Scientist: The starting design is an antibody Fv against UPF0291 protein C1I91_21785 from Eubacteriales, possibly just one domain of it.

Target: MNIDQLIARINFLYKKSKEEGLSEEEKKEQEELRRDYIDRVKSNFKSQLNTIKPNKPSKPKNIKN

Starting design: VH: EVQLVESGGGLVQPGGSLRLSCAASGFDEDFFFTHWVRQAPGKGLEWVASIFEDEHDTYYADSVKGRFTISADTSKNTAYLQMNSLRAEDTAVYYCARYFFVVAFDYWGQGTLVTVSS VL: DIQMTQSPSSLSASVGDRVTITCRASQSVYDLLAWYQQKPGKAPKLLIYSADMRASGVPSRFSGSRSGTDFTLTISSLQPEDFATYYCQQHYGGLVTFGQGTKVEIK

This is the structural model for those sequences.
């Protein structure tokens, strides 16, 4: 699933959750897709830049993409 | 029933501190960011800080780094913005908003006013 | 940081006019661009998410579009209640940047 397809599916599930509600399987899918999105952003961020720092040296920040 | 309520604003002198709270109710999702966005009188919207509450990843605008700390207590469904070393330019209405990835800020609080003045 | 360049900063228009507001992102944000309407003393209200999707309850006269890193909000026939300030906002990667805002005023 490319990032555009991932965004579209997350948007679809969000809209459905507001209008109808989600099944347990759809809730699990939503969480998995959101996790996939964050993992891609963190991975892409590491591959491009590692210059964004937290206020304290405890965790990297995800500021750019 | 979904609601975000900011509190903790007020008048403070330069160099002072305030802690803002963002209490959430009616949400049934566990996987989200909480953002603080501020608006100085007569000015535009400015992002301040974010927390990804699942992993406690935090992000700050350059204008507040080292002075502000965002945190969350998931058991109370509340996020916090600790503001230290306040300056006149921090004077603004502070909003909190929840972000459910890829979908924009559909839920905003009413805002809480912070005034930093001698 | 991703910068959003919003234009114009203000415009004057009459009821019934077609209004176009643009934002340019300094790099790709995919479709993760939203438009907000804000009236004095109120929190911002979401109009458009994912570049072109209307939020619930938003009239069909509001539309959004994307061409690469250029994004457009269009109001096809301006109504009296549409006089407000409009902001674009990118949210790729959990980071957030707002455009400077566009104040739409009565001519």
């Amino acid at each position: 699933m490319n990032i555009d397809q991932l965004i579209a599916r997350i948007n679809f599930l969000y809209k459905k959750s507001k209008e109808e509600g989600l099944s347990e399987e759809e809730k699990k899918e939503q969480e998995e897709l959101r996790r996939d999105y964050i993992d891609r952003v963190k991975s892409n961020f590491k591959s491009q830049l590692n210059t964004i720092k937290p206020n304290k040296p405890s965790k990297p920040k995800n500021i750019k993409n | 029933e979904v609601q975000l309520v900011e509190s903790g604003g007020g008048l403070v002198q330069p160099g002072g501190s305030l802690r803002l709270s963002c209490a959430a109710s009616g949400f049934d999702e566990d996987f989200f960011f909480t953002h603080w966005v501020r608006q100085a009188p007569g000015k535009g919207l400015e992002w301040v800080a974010s927390i990804f509450e699942d992993e406690h990843d935090t992000y700050y605008a350059d204008s507040v780094k080292g002075r502000f700390t965002i945190s969350a207590d998931t058991s109370k469904n509340t996020a916090y913005l600790q503001m230290n070393s306040l300056r006149a330019e921090d004077t603004a209405v502070y909003y909190c908003a929840r972000y459910f990835f890829v979908v924009a800020f559909d839920y905003w609080g009413q805002g809480t006013l912070v005034t930093v003045s001698s | 940081d991703i910068q959003m360049t919003q234009s114009p900063s203000s415009l004057s228009a009459s009821v019934g006019d077609r209004v176009t507001i643009t934002c340019r992102a300094s790099q790709s944000v995919y479709d993760l661009l939203a438009w907000y309407q804000q009236k004095p003393g109120k929190a911002p209200k979401l109009l458009i998410y994912s570049a072109d999707m209307r939020a619930s309850g938003v009239p069909s006269r509001f539309s959004g579009s994307r061409s690469g890193t250029d994004f457009t909000l269009t109001i096809s026939s301006l109504q009296p209640e549409d006089f407000a300030t409009y902001y674009c906002q990118q949210h790729y990667g959990g980071l957030v940047t707002f455009g400077q805002g566009t104040k739409v005023e009565i001519k």

How does it sit?

Colleague: Across the target's helices. Numbering runs sequentially along the heavy chain (HC) and light chain (LC). HC Phe101, Val102 and Val103 in CDR-H3 cover target Ile7, Ile10, Tyr14, Arg34, Tyr37 and Ile38. Acidic CDR-H2 residues pair with target Arg35 and Lys42, while the light chain reaches Ile3, Ile7 and Asn11. All structures and outcomes here are computed, and no shift in binding has been checked by measurement.

Scientist: What happens in the first trial, HC E55D with LC G93T?

Colleague: It ranks about the same, so the baseline stays. In CDR-H2, HC Glu55 forms salt bridges with target Arg35 and Lys42, and in CDR-L3, LC Gly93 grazes Val41. The variant cannot be placed reliably, so its contacts are unknown.

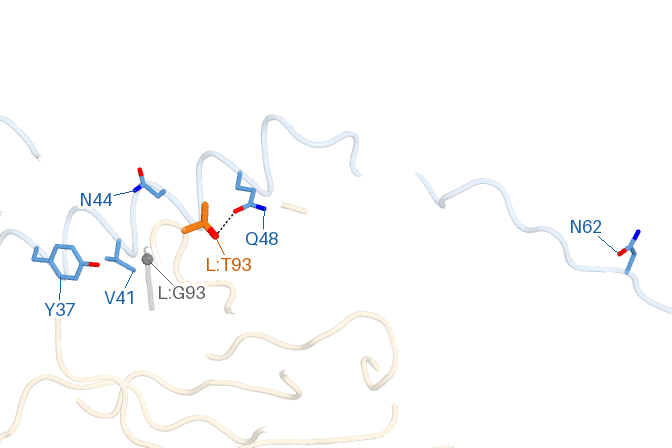
LC G93T near target Tyr37, Val41, Asn44 and Gln48, with the old side chain gray, the new one orange and target residues blue. Each close-up shows one of several predicted models, with close polar atoms joined by dashes; the text follows the consensus of the predictions, so the two can differ.

Scientist: And HC F101P with LC G94A?

Colleague: The modelled interaction gets much stronger, and this becomes the baseline. HC Pro101 keeps phenylalanine's contacts with target Arg34, Tyr37 and Ile38, and may stiffen CDR-H3. LC Ala94 puts a methyl against target Phe45, where glycine had no lasting contact. The pose moves, and HC Glu53 pairs with Arg35 while HC Glu55 loses Lys42. Neither change can take the credit alone.

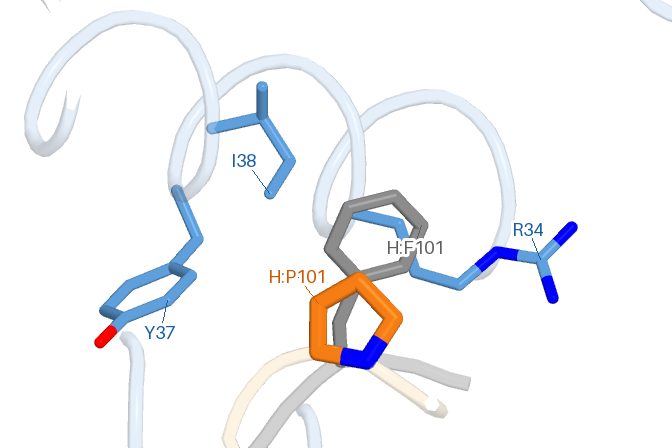
HC F101P beside target Arg34, Tyr37 and Ile38.

Scientist: How about HC Y59G and Y99L?

Colleague: That pair ranks far worse. In the baseline, HC Tyr59 in CDR-H2 rests against target Phe45, and HC Tyr99 in CDR-H3 brushes Tyr37 and Ile38. Losing both rings plausibly costs nonpolar contact, though the variant's pose is too uncertain to tell.

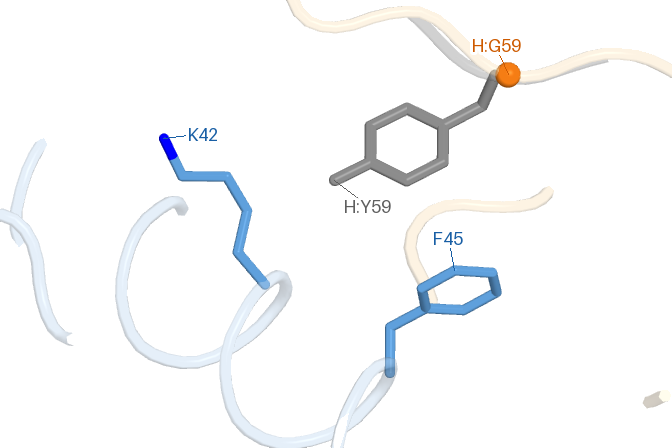
HC Y59G near target Lys42 and Phe45, with the variant laid onto the earlier pose.

Scientist: What about HC F100N and V102N, both in CDR-H3?

Colleague: They are predicted to diminish binding sharply. HC Phe100 lies against target Tyr14, Gln30 and Arg34, and HC Val102 against Ile7, Ile10 and Tyr37. No dependable pose emerges, but polar amides probably suit these largely nonpolar contacts poorly.

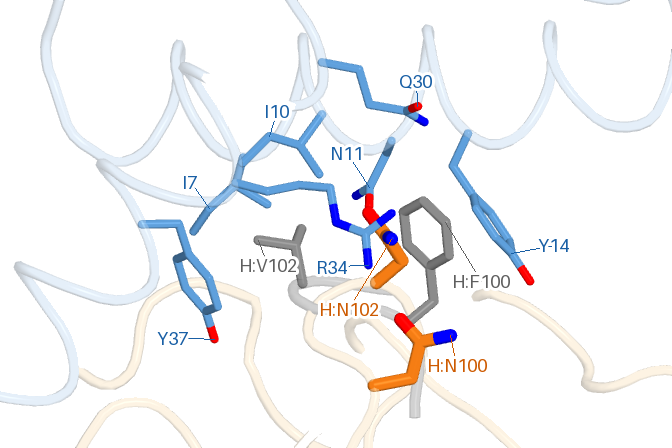
HC F100N and V102N among target Ile7, Ile10, Tyr14, Arg34 and Tyr37.

Scientist: Suppose the changes are HC Y59R and F100D.

Colleague: The modelled interaction gets much weaker. HC Arg59 still meets target Phe45 and adds a hydrogen bond to the Val41 backbone. HC Asp100 forms a salt bridge with Arg34 but gives up the ring's contacts with Tyr14 and Gln30, and the pose shifts. The new polar bonds apparently cannot make up for the lost aromatic surface.

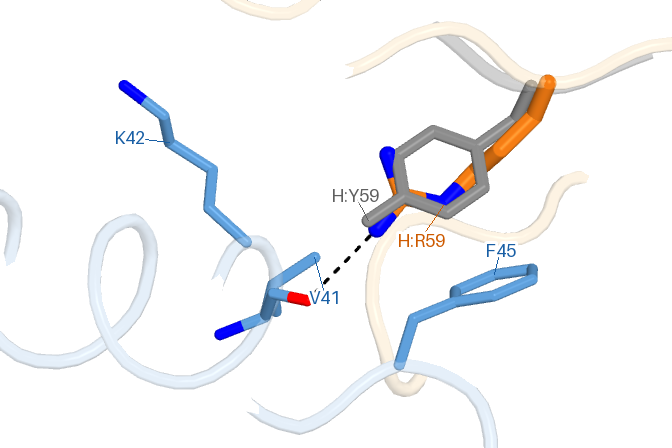
HC Y59R near target Val41, Lys42 and Phe45, with the old binder laid onto the new pose.

Scientist: Where do HC V103I and Y107K land?

Colleague: About level with the baseline, which stays. HC Ile103 touches target Tyr14 as valine does, while HC Lys107 drops tyrosine's hydrogen bond to Lys18. That suggests the bond is dispensable and a slightly larger branched residue fits at 103.

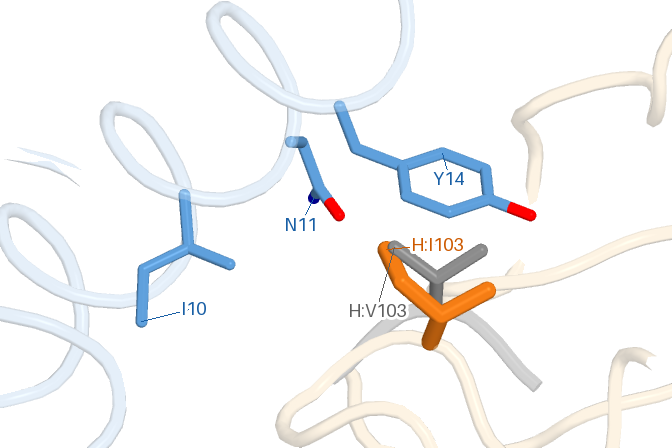
HC V103I beside target Ile10, Asn11 and Tyr14.

Scientist: What comes of HC D57G with V103M?

Colleague: It ranks far worse. HC Gly57 loses aspartate's packing and salt bridge with target Lys42, and HC Met103 leaves Tyr14 for Ile10. In the altered pose, LC Asp31 also comes close to the similarly charged target Asp4. Any of these could contribute.

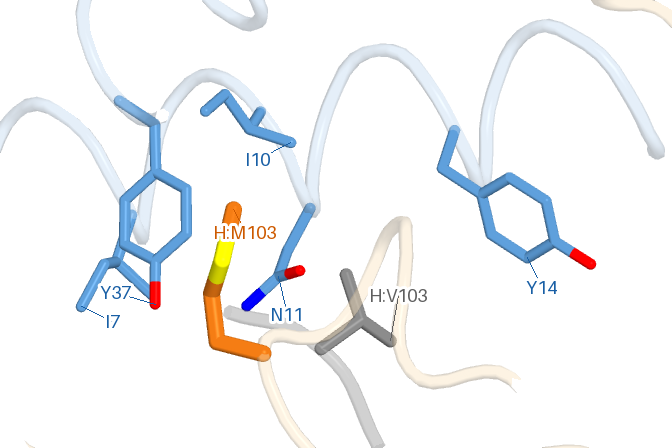
HC V103M among target Ile7, Ile10, Asn11, Tyr14 and Tyr37.

Scientist: And HC V102I with LC Y49R?

Colleague: The modelled interaction gets weaker. HC Ile102 keeps valine's partners, target Ile7, Ile10 and Tyr37. At framework position LC 49, arginine still touches Tyr14 and hydrogen-bonds to Asn11, which tyrosine leans against. The pose moves and HC Phe100 loses Tyr14, a possible cause that cannot be pinned on either change.

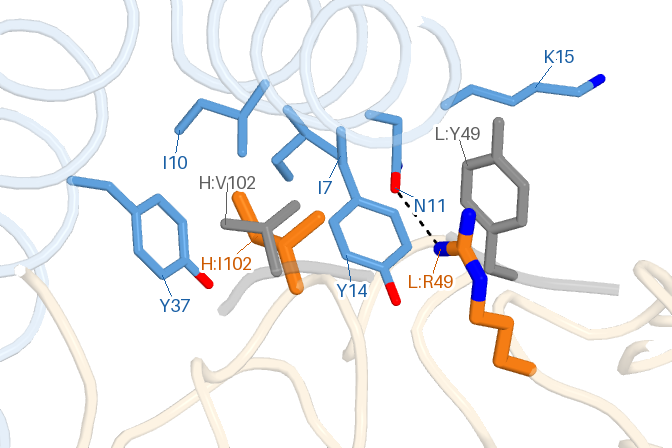
HC V102I and LC Y49R near target Ile7, Ile10, Asn11, Tyr14 and Tyr37.

Scientist: How do LC S50D and Y92A fare?

Colleague: They are predicted to diminish binding. LC Asp50 in CDR-L2 preserves serine's hydrogen bond to target Asn11. In CDR-L3, LC Tyr92 only skims Tyr37, Asn44 and Gln48, whereas alanine meets Leu49. The cost may be indirect, since the shifted pose takes both HC Tyr59 and LC Ala94 off target Phe45.

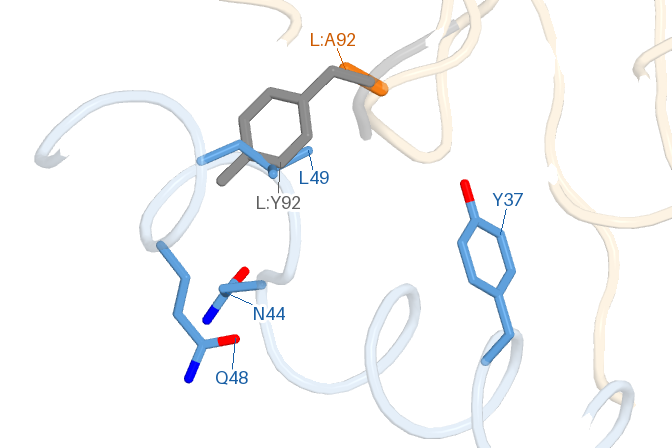
LC Y92A near target Tyr37, Asn44, Gln48 and Leu49.

Scientist: What does HC F32Y with V103M do?

Colleague: It ranks worse. HC position 32, in CDR-H1, makes no stable contact with either ring. HC Met103 again leaves target Tyr14, now just grazing Asn11, and HC Phe100 loses Tyr14 too. Flexible methionine may hold that spot less well than valine or isoleucine, though it never appears alone.

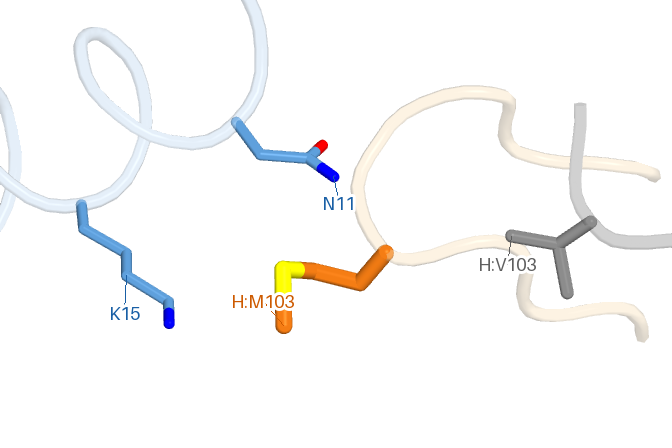
HC V103M near target Asn11 and Lys15, with the old binder laid onto the new pose.

Scientist: And HC F31M with F32L, both in CDR-H1?

Colleague: Predicted binding is essentially unchanged, so the baseline stands. Neither phenylalanine engages the target consistently in this baseline, nor does HC Leu32. HC Met31 gains a backbone hydrogen bond to target Arg34 and contact with Arg35, without evident benefit.

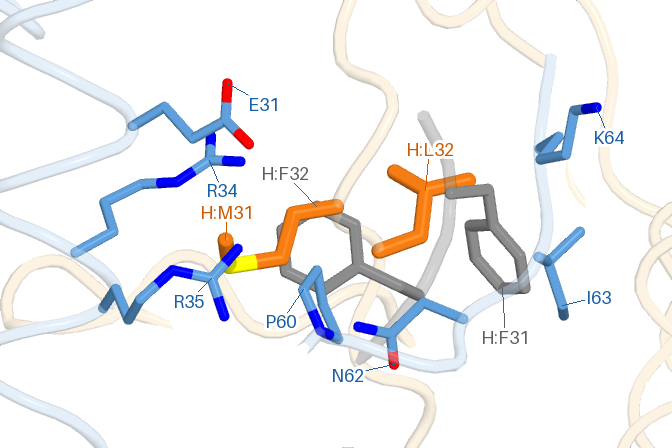
HC F31M and F32L near target Glu31, Arg34 and Arg35, with the old binder laid onto the new pose.

Scientist: What about HC E55D with LC L95P?

Colleague: This is predicted to boost binding, and becomes the baseline. HC Asp55 forms a salt bridge with target Lys42, where glutamate had no lasting contact, while LC Pro95 in CDR-L3 trades leucine's Phe45 contact for Leu49. The shifted pose brings HC Phe31, Trp47 and Phe52 onto target Ile38, Leu49 and Val41 respectively, although HC Glu53 and Asp57 lose their salt bridges. The extra packing may explain the gain. E55D was part of a neutral pair earlier, so its own share is unclear.

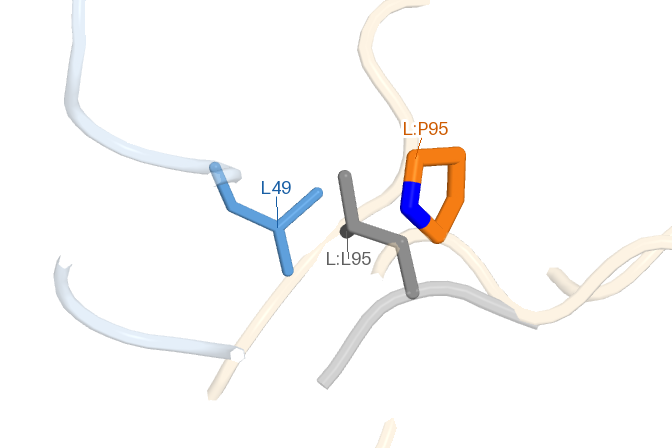
LC L95P beside target Leu49, with the old binder laid onto the new pose.

Scientist: How does the trial with LC D31N and D52S go?

Colleague: The modelled interaction gets much weaker. Neither aspartate, in CDR-L1 or CDR-L2, holds the target steadily. LC Asn31 just brushes target Ile7 and LC Ser52 stays clear, so local contacts explain little. The pose does shift, undoing the new packing of HC Phe31, Trp47 and Phe52.

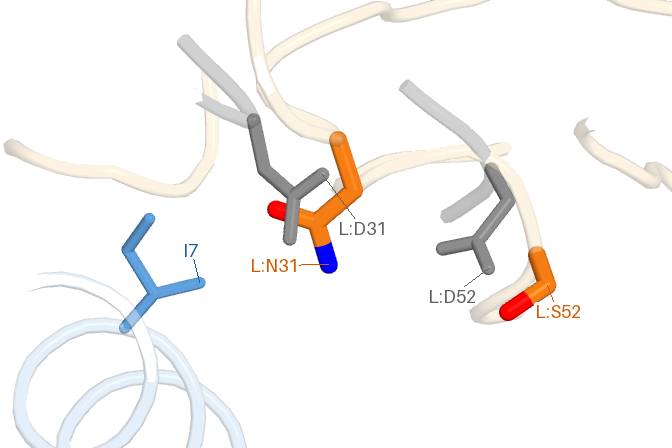
LC D31N and D52S, shown with target Ile7.

Scientist: And HC F32Y with LC G93T?

Colleague: That ranks far worse. HC Tyr32 now reaches target Ile38. LC Thr93 hydrogen-bonds to the Asn44 backbone and lies against Gln48, which glycine hardly meets. But HC Phe31 loses Arg34 and Ile38, and HC Phe52 loses Val41, so the local gains seem to come at the expense of the wider fit.

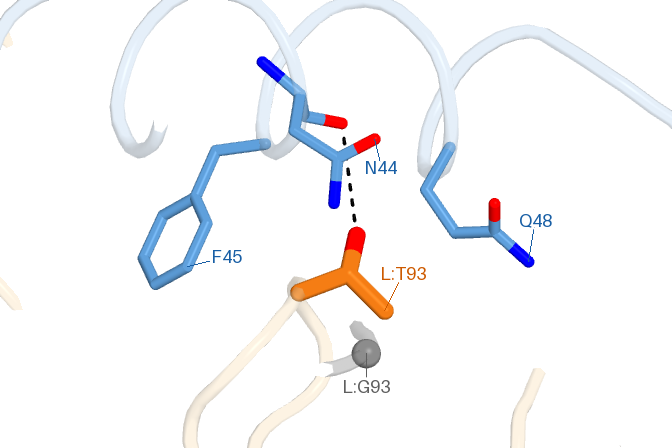
LC G93T beside target Asn44, Phe45 and Gln48.

Scientist: What if LC D31N is paired with G93T?

Colleague: Predicted binding diminishes greatly. LC Asn31 skims target Ile7 and Asn11, and LC Thr93 hydrogen-bonds to Gln48. Again HC Phe31 comes off Arg34 and Ile38, and HC Trp47 leaves Leu49. G93T was in a neutral pair on the starting design, so any harm from it may depend on context.

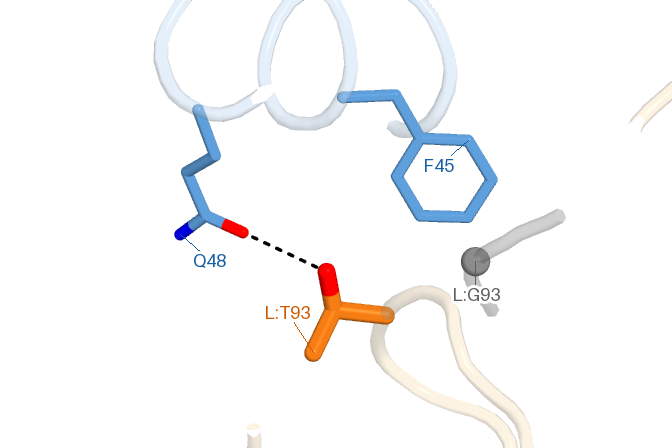
LC G93T near target Phe45 and Gln48.

Scientist: And LC Y30S with D31N?

Colleague: It ranks far worse. In CDR-L1, LC Ser30 gives up tyrosine's contact with target Ile3 and Asp4, while LC Asn31 only grazes Ile7. HC Phe31, Trp47 and Phe52 lose their recently gained contacts. Every pair containing D31N fares badly, hinting that the aspartate supports this pose indirectly, though no trial isolates it.

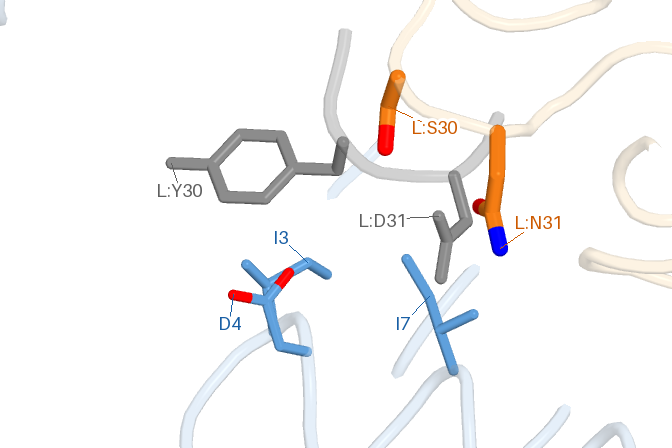
LC Y30S and D31N near target Ile3, Asp4 and Ile7.

Scientist: Which design is best overall?

Colleague: The one carrying HC E55D and F101P with LC G94A and L95P. It ranks far better than the start, and its predicted interface is moderately confident.

Final design: VH: EVQLVESGGGLVQPGGSLRLSCAASGFDEDFFFTHWVRQAPGKGLEWVASIFEDDHDTYYADSVKGRFTISADTSKNTAYLQMNSLRAEDTAVYYCARYFPVVAFDYWGQGTLVTVSS VL: DIQMTQSPSSLSASVGDRVTITCRASQSVYDLLAWYQQKPGKAPKLLIYSADMRASGVPSRFSGSRSGTDFTLTISSLQPEDFATYYCQQHYGAPVTFGQGTKVEIK

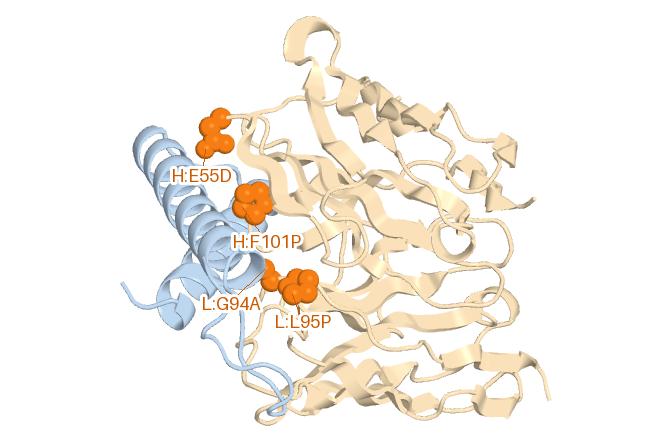
The final complex, with the target pale blue, the binder pale orange and side chains that differ from the start as orange spheres.

Scientist: So what does this target want from a binder?

Colleague: The predictions favor broad nonpolar contact along its helices. In CDR-H3, that means aromatics at HC 99 and 100, proline at 101 and branched hydrophobic residues at 102 and 103, together covering target Ile10, Tyr14, Arg34, Tyr37 and Ile38. The stretch from target Val41 to Leu49 suits the rings of HC Trp47, Phe52 and Tyr59, alongside compact LC Ala94 and Pro95. Acidic HC Asp54 and Asp55 complement target Arg35 and Lys42, while LC Tyr30 covers Ile3 and Asp4.

With the caution that every change came in a pair, the predictions argue against polar replacements at HC 100 and 102, methionine at HC 103, and stripping the rings from HC 59 or LC 30. They also favor keeping LC Asp31 and Gly93. An added hydrogen bond or salt bridge seems a poor trade when the surrounding packing is lost.